Substitutions in a minibinder against Kangiella PxpA

The target is the 5-oxoprolinase subunit PxpA from Kangiella.

Target sequence: MNRTIDINCDLGESIESDDWARDAEIMPYISSCNIACGGHAGNEGSIRVSVQNAKAHNLAVGAHPSYPDKENFGRQSIQLSEKALRSTLKEQIQNVQSECRQQSVALHHIKPHGALYNDAATDLALAKVIAEEIASISDSLKLMGLAESAMLDAANAIGIDFIHEGFMDRNYQKNKTLVPRTETHALHSKLEDSLEQALRFAQNRPITLLSGEKLSLTVDSICLHGDNPDALIIAQKLQQLLHHHNINISLG

Starting minibinder: MSRRERAEARDARARALLAEYRRRIQQLTEDDLDRLFRFSEESDNRELRSQLFKAILELLDVLPARQ

This is the structural model for those sequences.
């Protein structure tokens, strides 16, 4: 019996062509991507290249919409009316969707970026707005969000599929949220600890909290941060670990 | 034997394997790699798990070239 796990990575978050080439280096080691849609980053050129590269590597393609705030890279919450939020989500998702159509690539999922992601993880009403907008675009689109969060509840309530995302580089709390980035222990300090956590997610084994307690968490997809200076090494080692355990890297 | 005592015994065996690993990396086998994985899965000691997993990652680089 072969297990599967998805590895996802954000793409198209720079306007520089050298950074687009760096995005491509990790693509042999992942199975899905989240393409910046013009909200926090990205433009027509970066979207086109990202879709081309994802197609070449047979990746599941996702859109990565945000609060529309390039100055803060989508990392600050913005008060938007529901109508304004739905409008910007639709526009951003359609930017990637139209390029996918031109290249004969299916748009697979939506993963919110930054503050939008974090807000939706704990705010069911916001998460429902996001899930509703996704469903209005296509009922086959899936929502990728924080594993077992309010985004899961919203996807279930609206009737769209949900992809549980886990973070290999973050410490978790007992309530299944991440240790806040403002705390000194928010991140794993050692590469091997991040890789061990990723393997546990892929094997559906409990991870270990800072307290020493165990946490069981359903994970379908592991986030790989491409802007990490060790991203390529992490990707390569993760592939080795997963293959050693007969775990296929796929969104399937 | 209590749960704590069994865990301490497992950790002691894991540390002995790490010491042997550091002397003999080129001589270790797939079975040793499997033992490292098992010790890392069973230990509640965070520092020991980190050391075990570091050894696992290093051994993976060596074993694929030999297999």
């Amino acid at each position: 019996m072969n297990r599967t796990i998805d590895i996802n990575c954000d793409l198209g978050e720079s306007i520089e062509s050298d950074d687009w080439a760096r995005d491509a280096e990790i693509m042999p080691y992942i199975s899905s991507c989240n393409i910046a849609c013009g909200g926090h980053a990205g433009n027509e050129g970066s979207i086109r290249v990202s879709v081309q590269n994802a197609k070449a590597h047979n990746l599941a393609v996702g859109a990565h919409p945000s609060y529309p705030d390039k100055e803060n890279f989508g990392r600050q919450s913005i008060q938007l009316s529901e109508k304004a939020l739905r409008s910007t989500l639709k526009e951003q998702i359609q930017n990637v969707q139209s390029e996918c159509r031109q290249q004969s690539v299916a748009l697979h999922h939506i993963k919110p970026h930054g503050a939008l992601y974090n807000d939706a993880a704990t705010d069911l009403a916001l998460a429902k707005v996001i899930a509703e907008e996704i469903a209005s675009i296509s009922d086959s689109l899936k929502l990728m969000g924080l594993a077992e969060s309010a985004m899961l509840d919203a996807a279930n309530a609206i009737g769209i599929d949900f992809i549980h995302e886990g973070f290999m580089d973050r410490n978790y709390q007992k309530n299944k949220t991440l240790v806040p980035r403002t705390e000194t222990h928010a991140l794993h300090s050692k590469l091997e600890d991040s890789l061990e956590q990723a393997l546990r997610f892929a094997q559906n084994r409990p991870i270990t909290l800072l307290s020493g307690e165990k946490l069981s968490l359903t994970v379908d997809s592991i986030c790989l941060h491409g802007d990490n200076p060790d991203a390529l090494i992490i990707a390569q080692k993760l592939q080795q670990l997963l293959h050693h355990h007969n775990i296929n890297i796929s969104l399937g | 034997m209590s749960r704590r005592e069994r865990a301490e015994a497992r950790d002691a065996r894991a540390r002995a394997l790490l010491a042997e690993y550091r002397r003999r990396i080129q001589q270790l086998t797939e079975d040793d790699l499997d033992r490292l994985f098992r010790f890392s899965e069973e230990s509640d000691n965070r520092e020991l798990r980190s050391q075990l997993f570091k050894a696992i990652l290093e051994l993976l680089d060596v074993l694929p070239a030999r297999q």

All structures and binding changes described here are computational predictions, not measurements.

The first step changes the starting binder, our initial reference, by F to L at position 37 and F to M at position 53. Predicted binding is essentially unchanged. On helix 2, F37 lies against target L199, L241, H244 and H245, whereas leucine reaches only H245. On helix 3, M53 keeps target E192 and E196 but gives up L195, L199 and L241. A new hydrogen bond from binder D34 to target H244 may offset some lost packing. Neither substitution is kept.

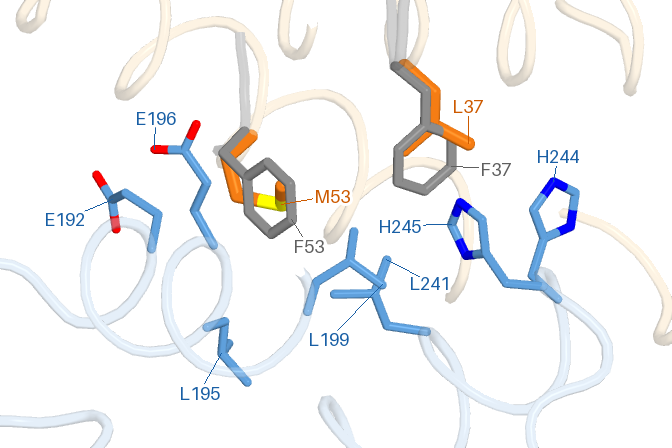
F to L at position 37 and F to M at position 53, old side chains gray and new orange, with target residues including E196, L241 and H245 in blue. Each close-up shows one of several predicted models, with close polar atoms joined by dashes; the text follows the consensus of the predictions, so the two can differ.

Next come E to K at position 41 and L to G at position 60. Predicted affinity falls sharply. In the reference, binder E41 rests against target R205 and binder L60 against target L241. The variant has no reliable pose, so the reasons are inferred: lysine brings positive charge toward an arginine, while glycine removes a hydrophobic side chain and tends to loosen a helix.

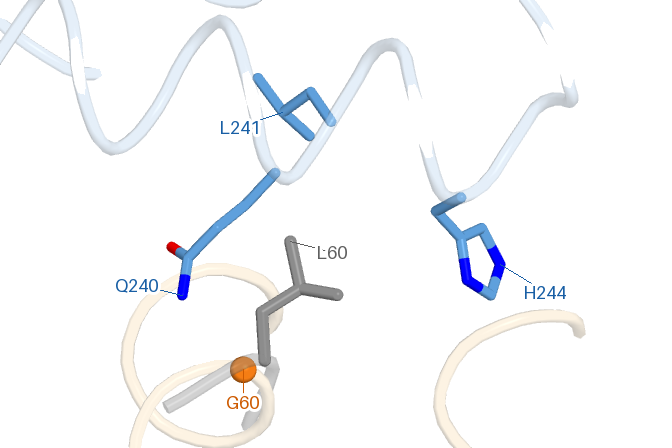
L to G at position 60, overlaid on the reference pose, with target Q240, L241 and H244.

Substituting D to E at position 44 and S to R at position 50 is expected to hurt. The binder's loop residue D44 starts with a salt bridge to target K214, and S50 on helix 3 with a hydrogen bond to target D193. The new contacts are uncertain. Arginine could pair with that aspartate, but may be too long for a spot occupied by serine.

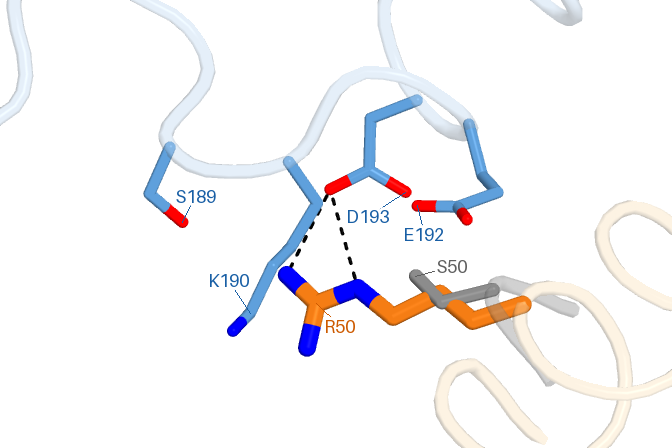
S to R at position 50, with target S189, K190, E192 and D193.

The fourth step combines R to E at position 46, R to K at position 49 and D to A at position 61. It underperforms badly in silico. In the reference, loop residue R46 hydrogen-bonds to the backbone of target L209, while R49 and D61 on helix 3 form salt bridges with target E196 and K237, respectively. All these links could suffer, but without a dependable model of the variant the damage cannot be located.

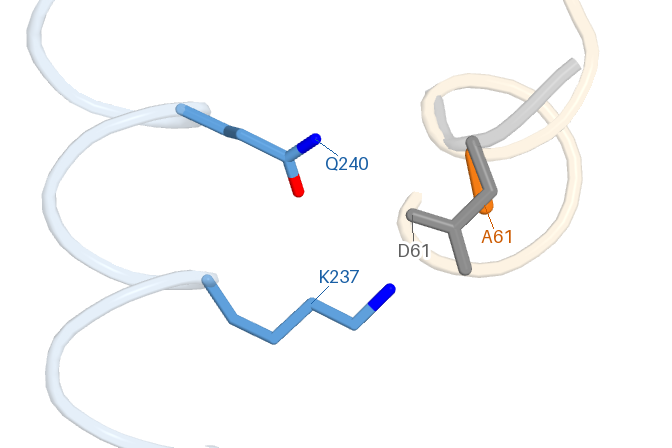
D to A at position 61, superposed on the reference pose, with target K237 and Q240.

With E to D at position 30 and I to M at position 56, predicted binding is reduced. Binder E30, on helix 2, hydrogen-bonds to target H244, and binder I56 only grazes target L241. The shorter aspartate may fall short of the histidine, or methionine may fit helix 3 differently, though the variant's placement is too uncertain to tell.

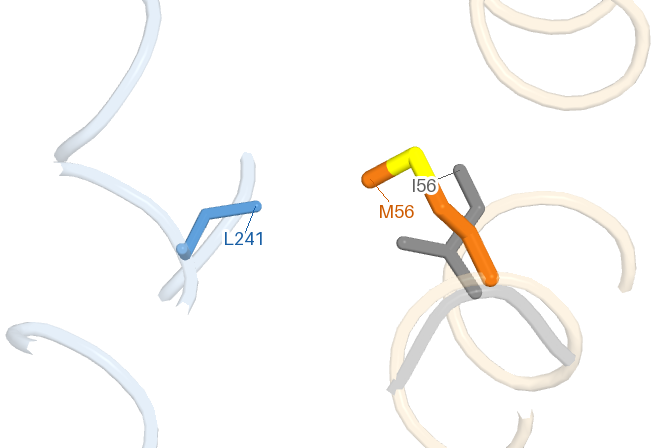
I to M at position 56, beside target L241.

The sixth step makes L to H at position 33, F to S at position 37 and L to M at position 57. Together they are predicted to weaken binding greatly. Binder L33 and F37 both cover target H244, and binder L57 sits among target E192, L195, K237 and L241. No trustworthy pose emerges, but polar residues at 33 and 37 would plausibly strip helix 2 of much of its hydrophobic contact surface.

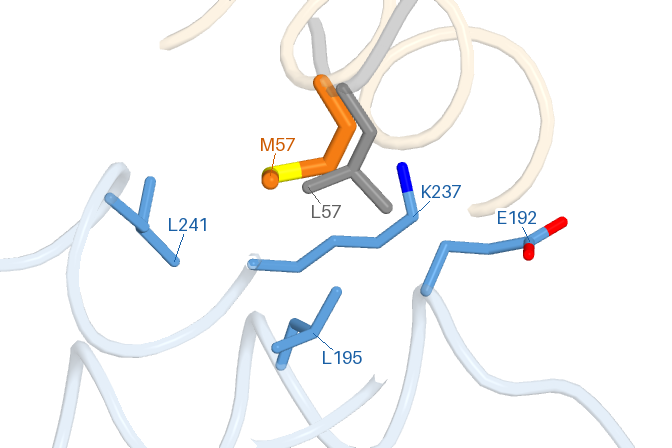
L to M at position 57, among target E192, L195, K237 and L241.

Still from the starting design, R to A at position 13 is paired with F to M at position 53. Predicted affinity stays about level. Position 13, on helix 1, makes no lasting target contact with either residue. M53 touches target E192, E196 and L241, while binder F37 loses target L199 and binder L60 loses target L241. The interface again seems to tolerate methionine in place of the ring, and the reference stands.

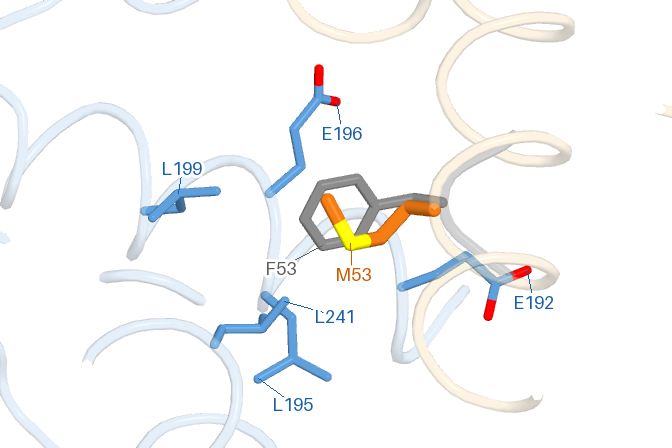
F to M at position 53, with target E192, L195, E196, L199 and L241.

The eighth step pairs F to M at position 53 with P to E at position 64. This design outperforms the reference in silico. M53 behaves as in the previous step, with the same losses nearby. Where proline has no steady contact, E64 lies against target Q240 and hydrogen-bonds to it, and binder R46 gains a bond to the backbone of target T208. Glutamate may also suit the end of helix 3 better than proline, although it is never tested alone. Both substitutions enter the reference.

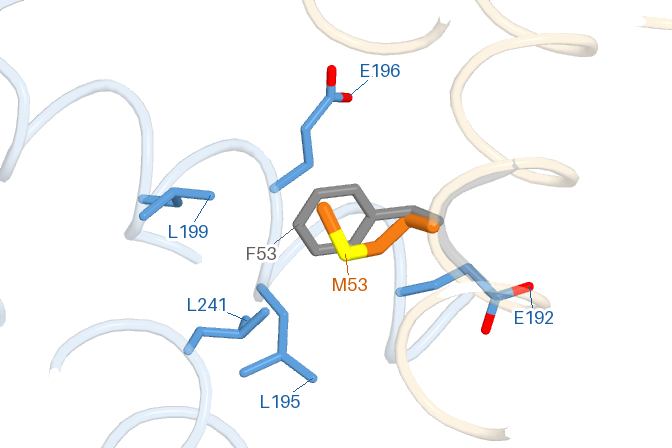
F to M at position 53, shown against target E192, L195, E196, L199 and L241.

On this background come F to H at position 37 and S to N at position 50. Predicted binding is greatly reduced. Binder F37 contacts target L241, H244 and H245, and binder S50 bonds to target D193; their replacements cannot be placed with confidence. Leucine at 37 appears in a tolerated design, but serine and histidine in much poorer ones, which suggests a preference for hydrophobicity there, though each comes with other substitutions.

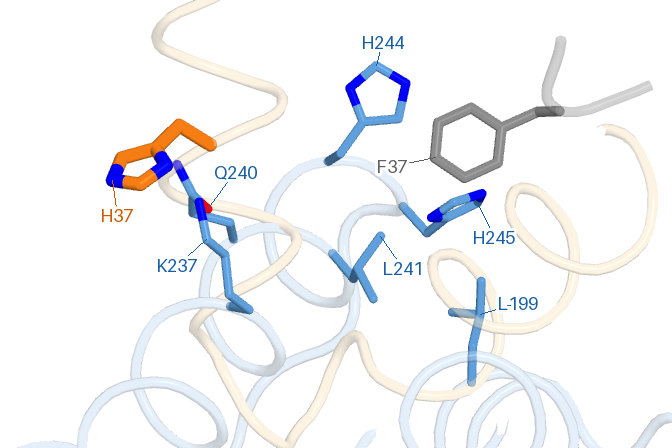
F to H at position 37, overlaid on the reference pose, with target residues including L241, H244 and H245.

The tenth step makes R to A at position 4, S to T at position 50 and K to S at position 54. Predicted affinity rises. Position 4, on helix 1, has no steady target contact. T50 keeps the hydrogen bond to target D193 and adds packing against K190, plausibly through its extra methyl group, while S54 touches target E192 just as lysine does.

Elsewhere, binder L60 now meets target H244 and binder D61 bonds to target Q240. Binder R46 and R49 lose hydrogen bonds to target T208, and binder L57 leaves target E192. The gain cannot be assigned to one substitution, and all three are carried forward.

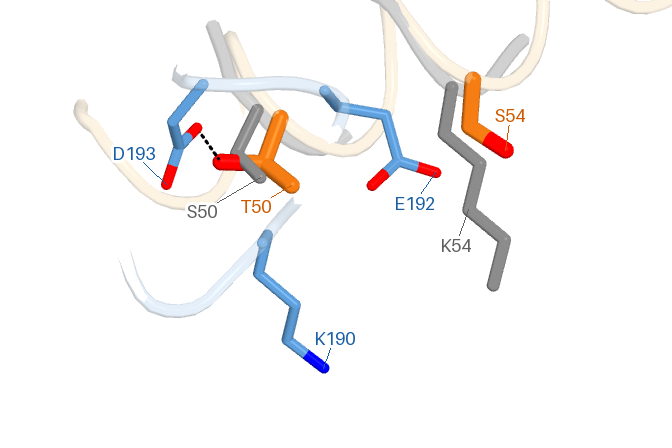
S to T at position 50 and K to S at position 54, with target K190, E192 and D193.

Changing R to H at position 49 and L to E at position 60 is expected to hurt severely. Binder R49 forms a salt bridge with target E196, despite the like charge of target R200 nearby, and binder L60 leans on target H244. The variant's pose is unresolved, but a shorter, mostly neutral histidine would probably lose the bridge, and glutamate puts charge where leucine offers nonpolar packing.

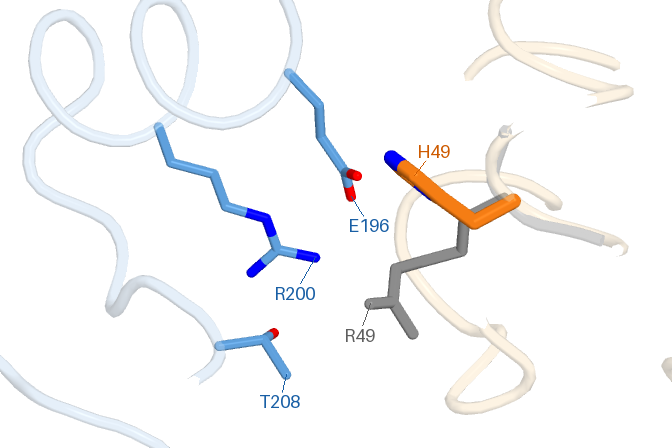
R to H at position 49, superposed on the reference pose, with target E196, R200 and T208.

The twelfth step, E to Q at position 41 with R to K at position 46, underperforms by a wide margin in silico. Binder E41 lies against target R205, while binder R46 by now only brushes target D193. These modest contacts do not readily explain so large a loss, and the variant gives no reliable geometry. Removing a negative charge beside the target arginine may contribute.

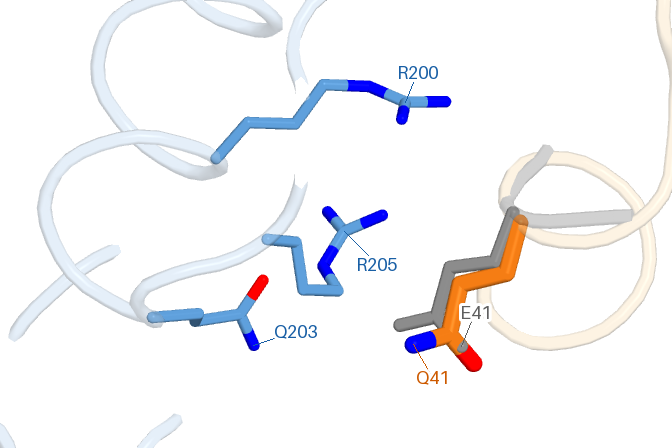
E to Q at position 41, overlaid on the reference pose, with target R200, Q203 and R205.

Next are L to V at position 33, S to A at position 54 and L to F at position 57. Predicted affinity falls steeply. In the reference, L33 touches target H244, S54 touches target E192, and L57 fits among target L195, K237 and L241. Valine has less reach, alanine lacks the hydroxyl, and phenylalanine may crowd its neighbours, but with no convincing pose these remain possibilities.

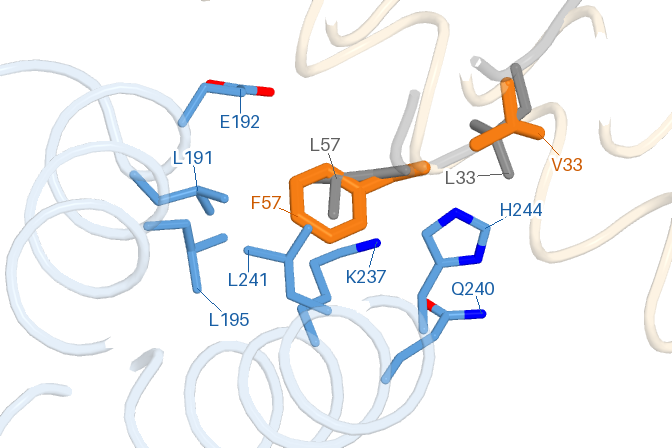
L to F at position 57 and L to V at position 33, with target residues including L195, K237, L241 and H244.

The fourteenth step introduces M to Y at position 53 and I to Y at position 56. The pair is predicted to weaken binding substantially. The binder settles into a different pose: where M53 contacts target E192, E196 and L241, Y53 meets target L195, K237, Q240 and L241, and position 56 grazes target E192 instead of L241. The original arrangement may be unable to accommodate two bulky, hydroxyl-bearing rings.

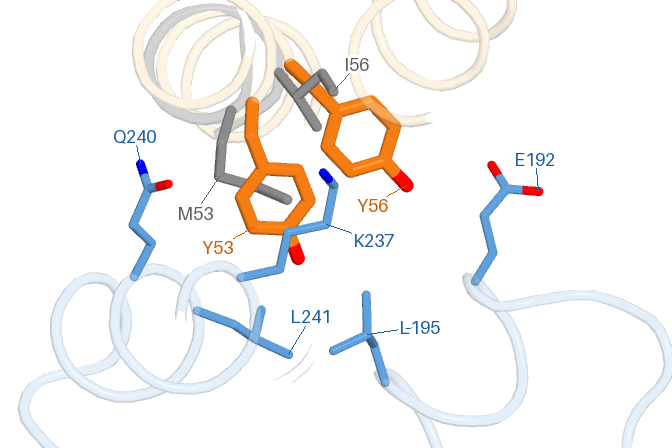
M to Y at position 53 and I to Y at position 56, with the old binder laid onto the new pose beside target E192, L195, K237, Q240 and L241.

With I to P at position 25 and S to Q at position 40, predicted binding is improved. S40, on helix 2, scarcely reaches target E196 and R200, whereas the longer glutamine lies against E196 and hydrogen-bonds to it. Position 25 has no steady target contact, though proline could stiffen its loop, so either substitution may contribute. Binder S54 also gains a hydrogen bond to target E192, and binder D44 loses its salt bridge to target K214. This design becomes the reference.

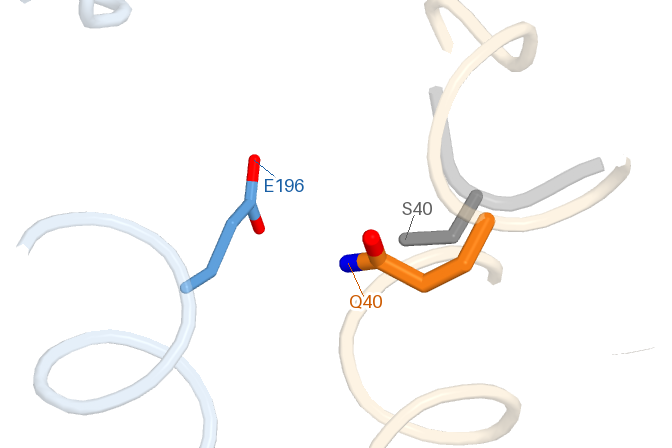
S to Q at position 40, beside target E196.

The sixteenth step combines L to Q at position 33, E to T at position 41 and E to H at position 64. It strongly underperforms in silico. Q33 loses the contact with target H244, T41 stays against target R205 and adds a backbone hydrogen bond, and H64 touches target Q240 without bonding to it. Binder F37 and L57 both leave target L241, and binder D61 loses its bond to target Q240. New contacts from binder R46 and L60 to target L209 and L241, respectively, apparently do not compensate.

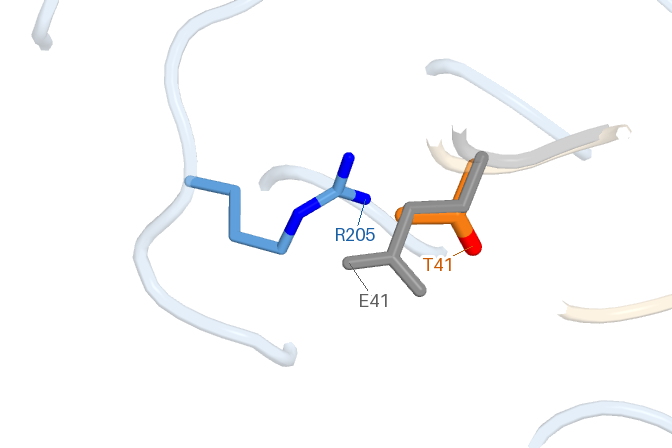
E to T at position 41, beside target R205.

Then come A to I at position 9 and S to K at position 54. Predicted affinity falls. Neither residue at position 9, on helix 1, contacts the target steadily. K54 still touches target E192 but lacks serine's hydrogen bond and makes no salt bridge in its place, although binder D44 regains its bridge to target K214. A small hydroxyl may suit this spot better than a long cation, but an effect from position 9 cannot be excluded.

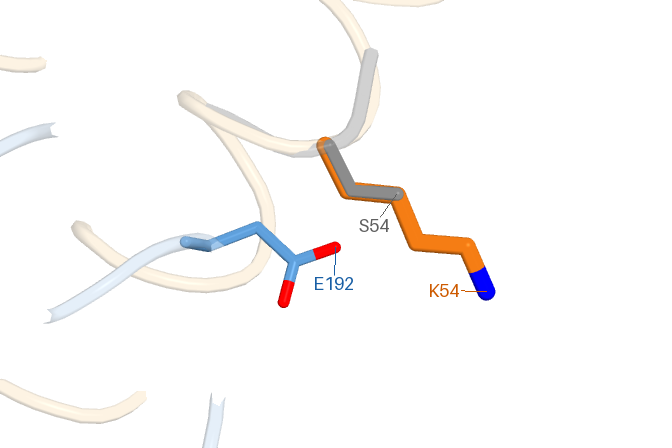
S to K at position 54, beside target E192.

The best design overall comes from step fifteen, with predicted binding greatly improved over the start. It carries A4, P25, Q40, T50, M53, S54 and E64.

Final sequence: MSRAERAEARDARARALLAEYRRRPQQLTEDDLDRLFRFQEESDNRELRTQLMSAILELLDVLEARQ

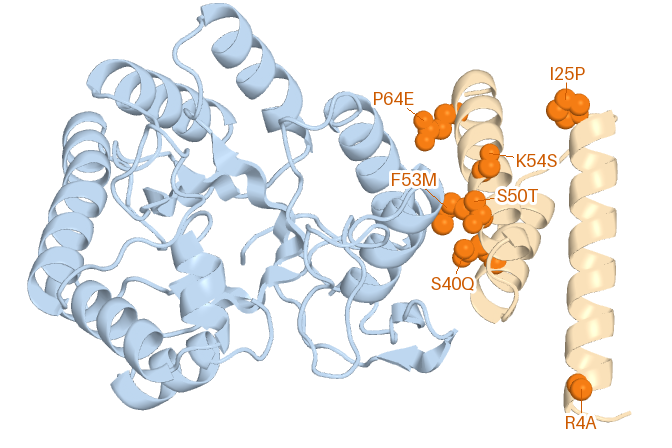
The whole final complex, target pale blue and binder pale orange, with side chains that differ from the start as orange spheres.

The predictions favor a binder whose helices 2 and 3 present hydrophobic side chains to target L195, L241, H244 and H245. That means leucine at binder positions 33 and 57, phenylalanine or perhaps leucine at 37, and methionine or phenylalanine at 53, with leucine retained nearby at 60.

Around this patch they favor polar partners of suitable length. Binder Q40 and R49 engage target E196, the small hydroxyl residues T50 and S54 bond to target D193 and E192, and binder E41 lies against target R205. At the end of helix 3, binder D61 pairs with target K237 and joins E64 in bonding to target Q240.

The predictions disfavor designs with polar residues at 33 or 37, glycine or charge at 60, larger side chains at 50, methionine or phenylalanine at 57, or paired tyrosines at 53 and 56. The same holds for losing the acids at 41, 61 and 64 or the arginines at 46 and 49. Since every substitution is tested alongside others, these preferences are inferences from combinations.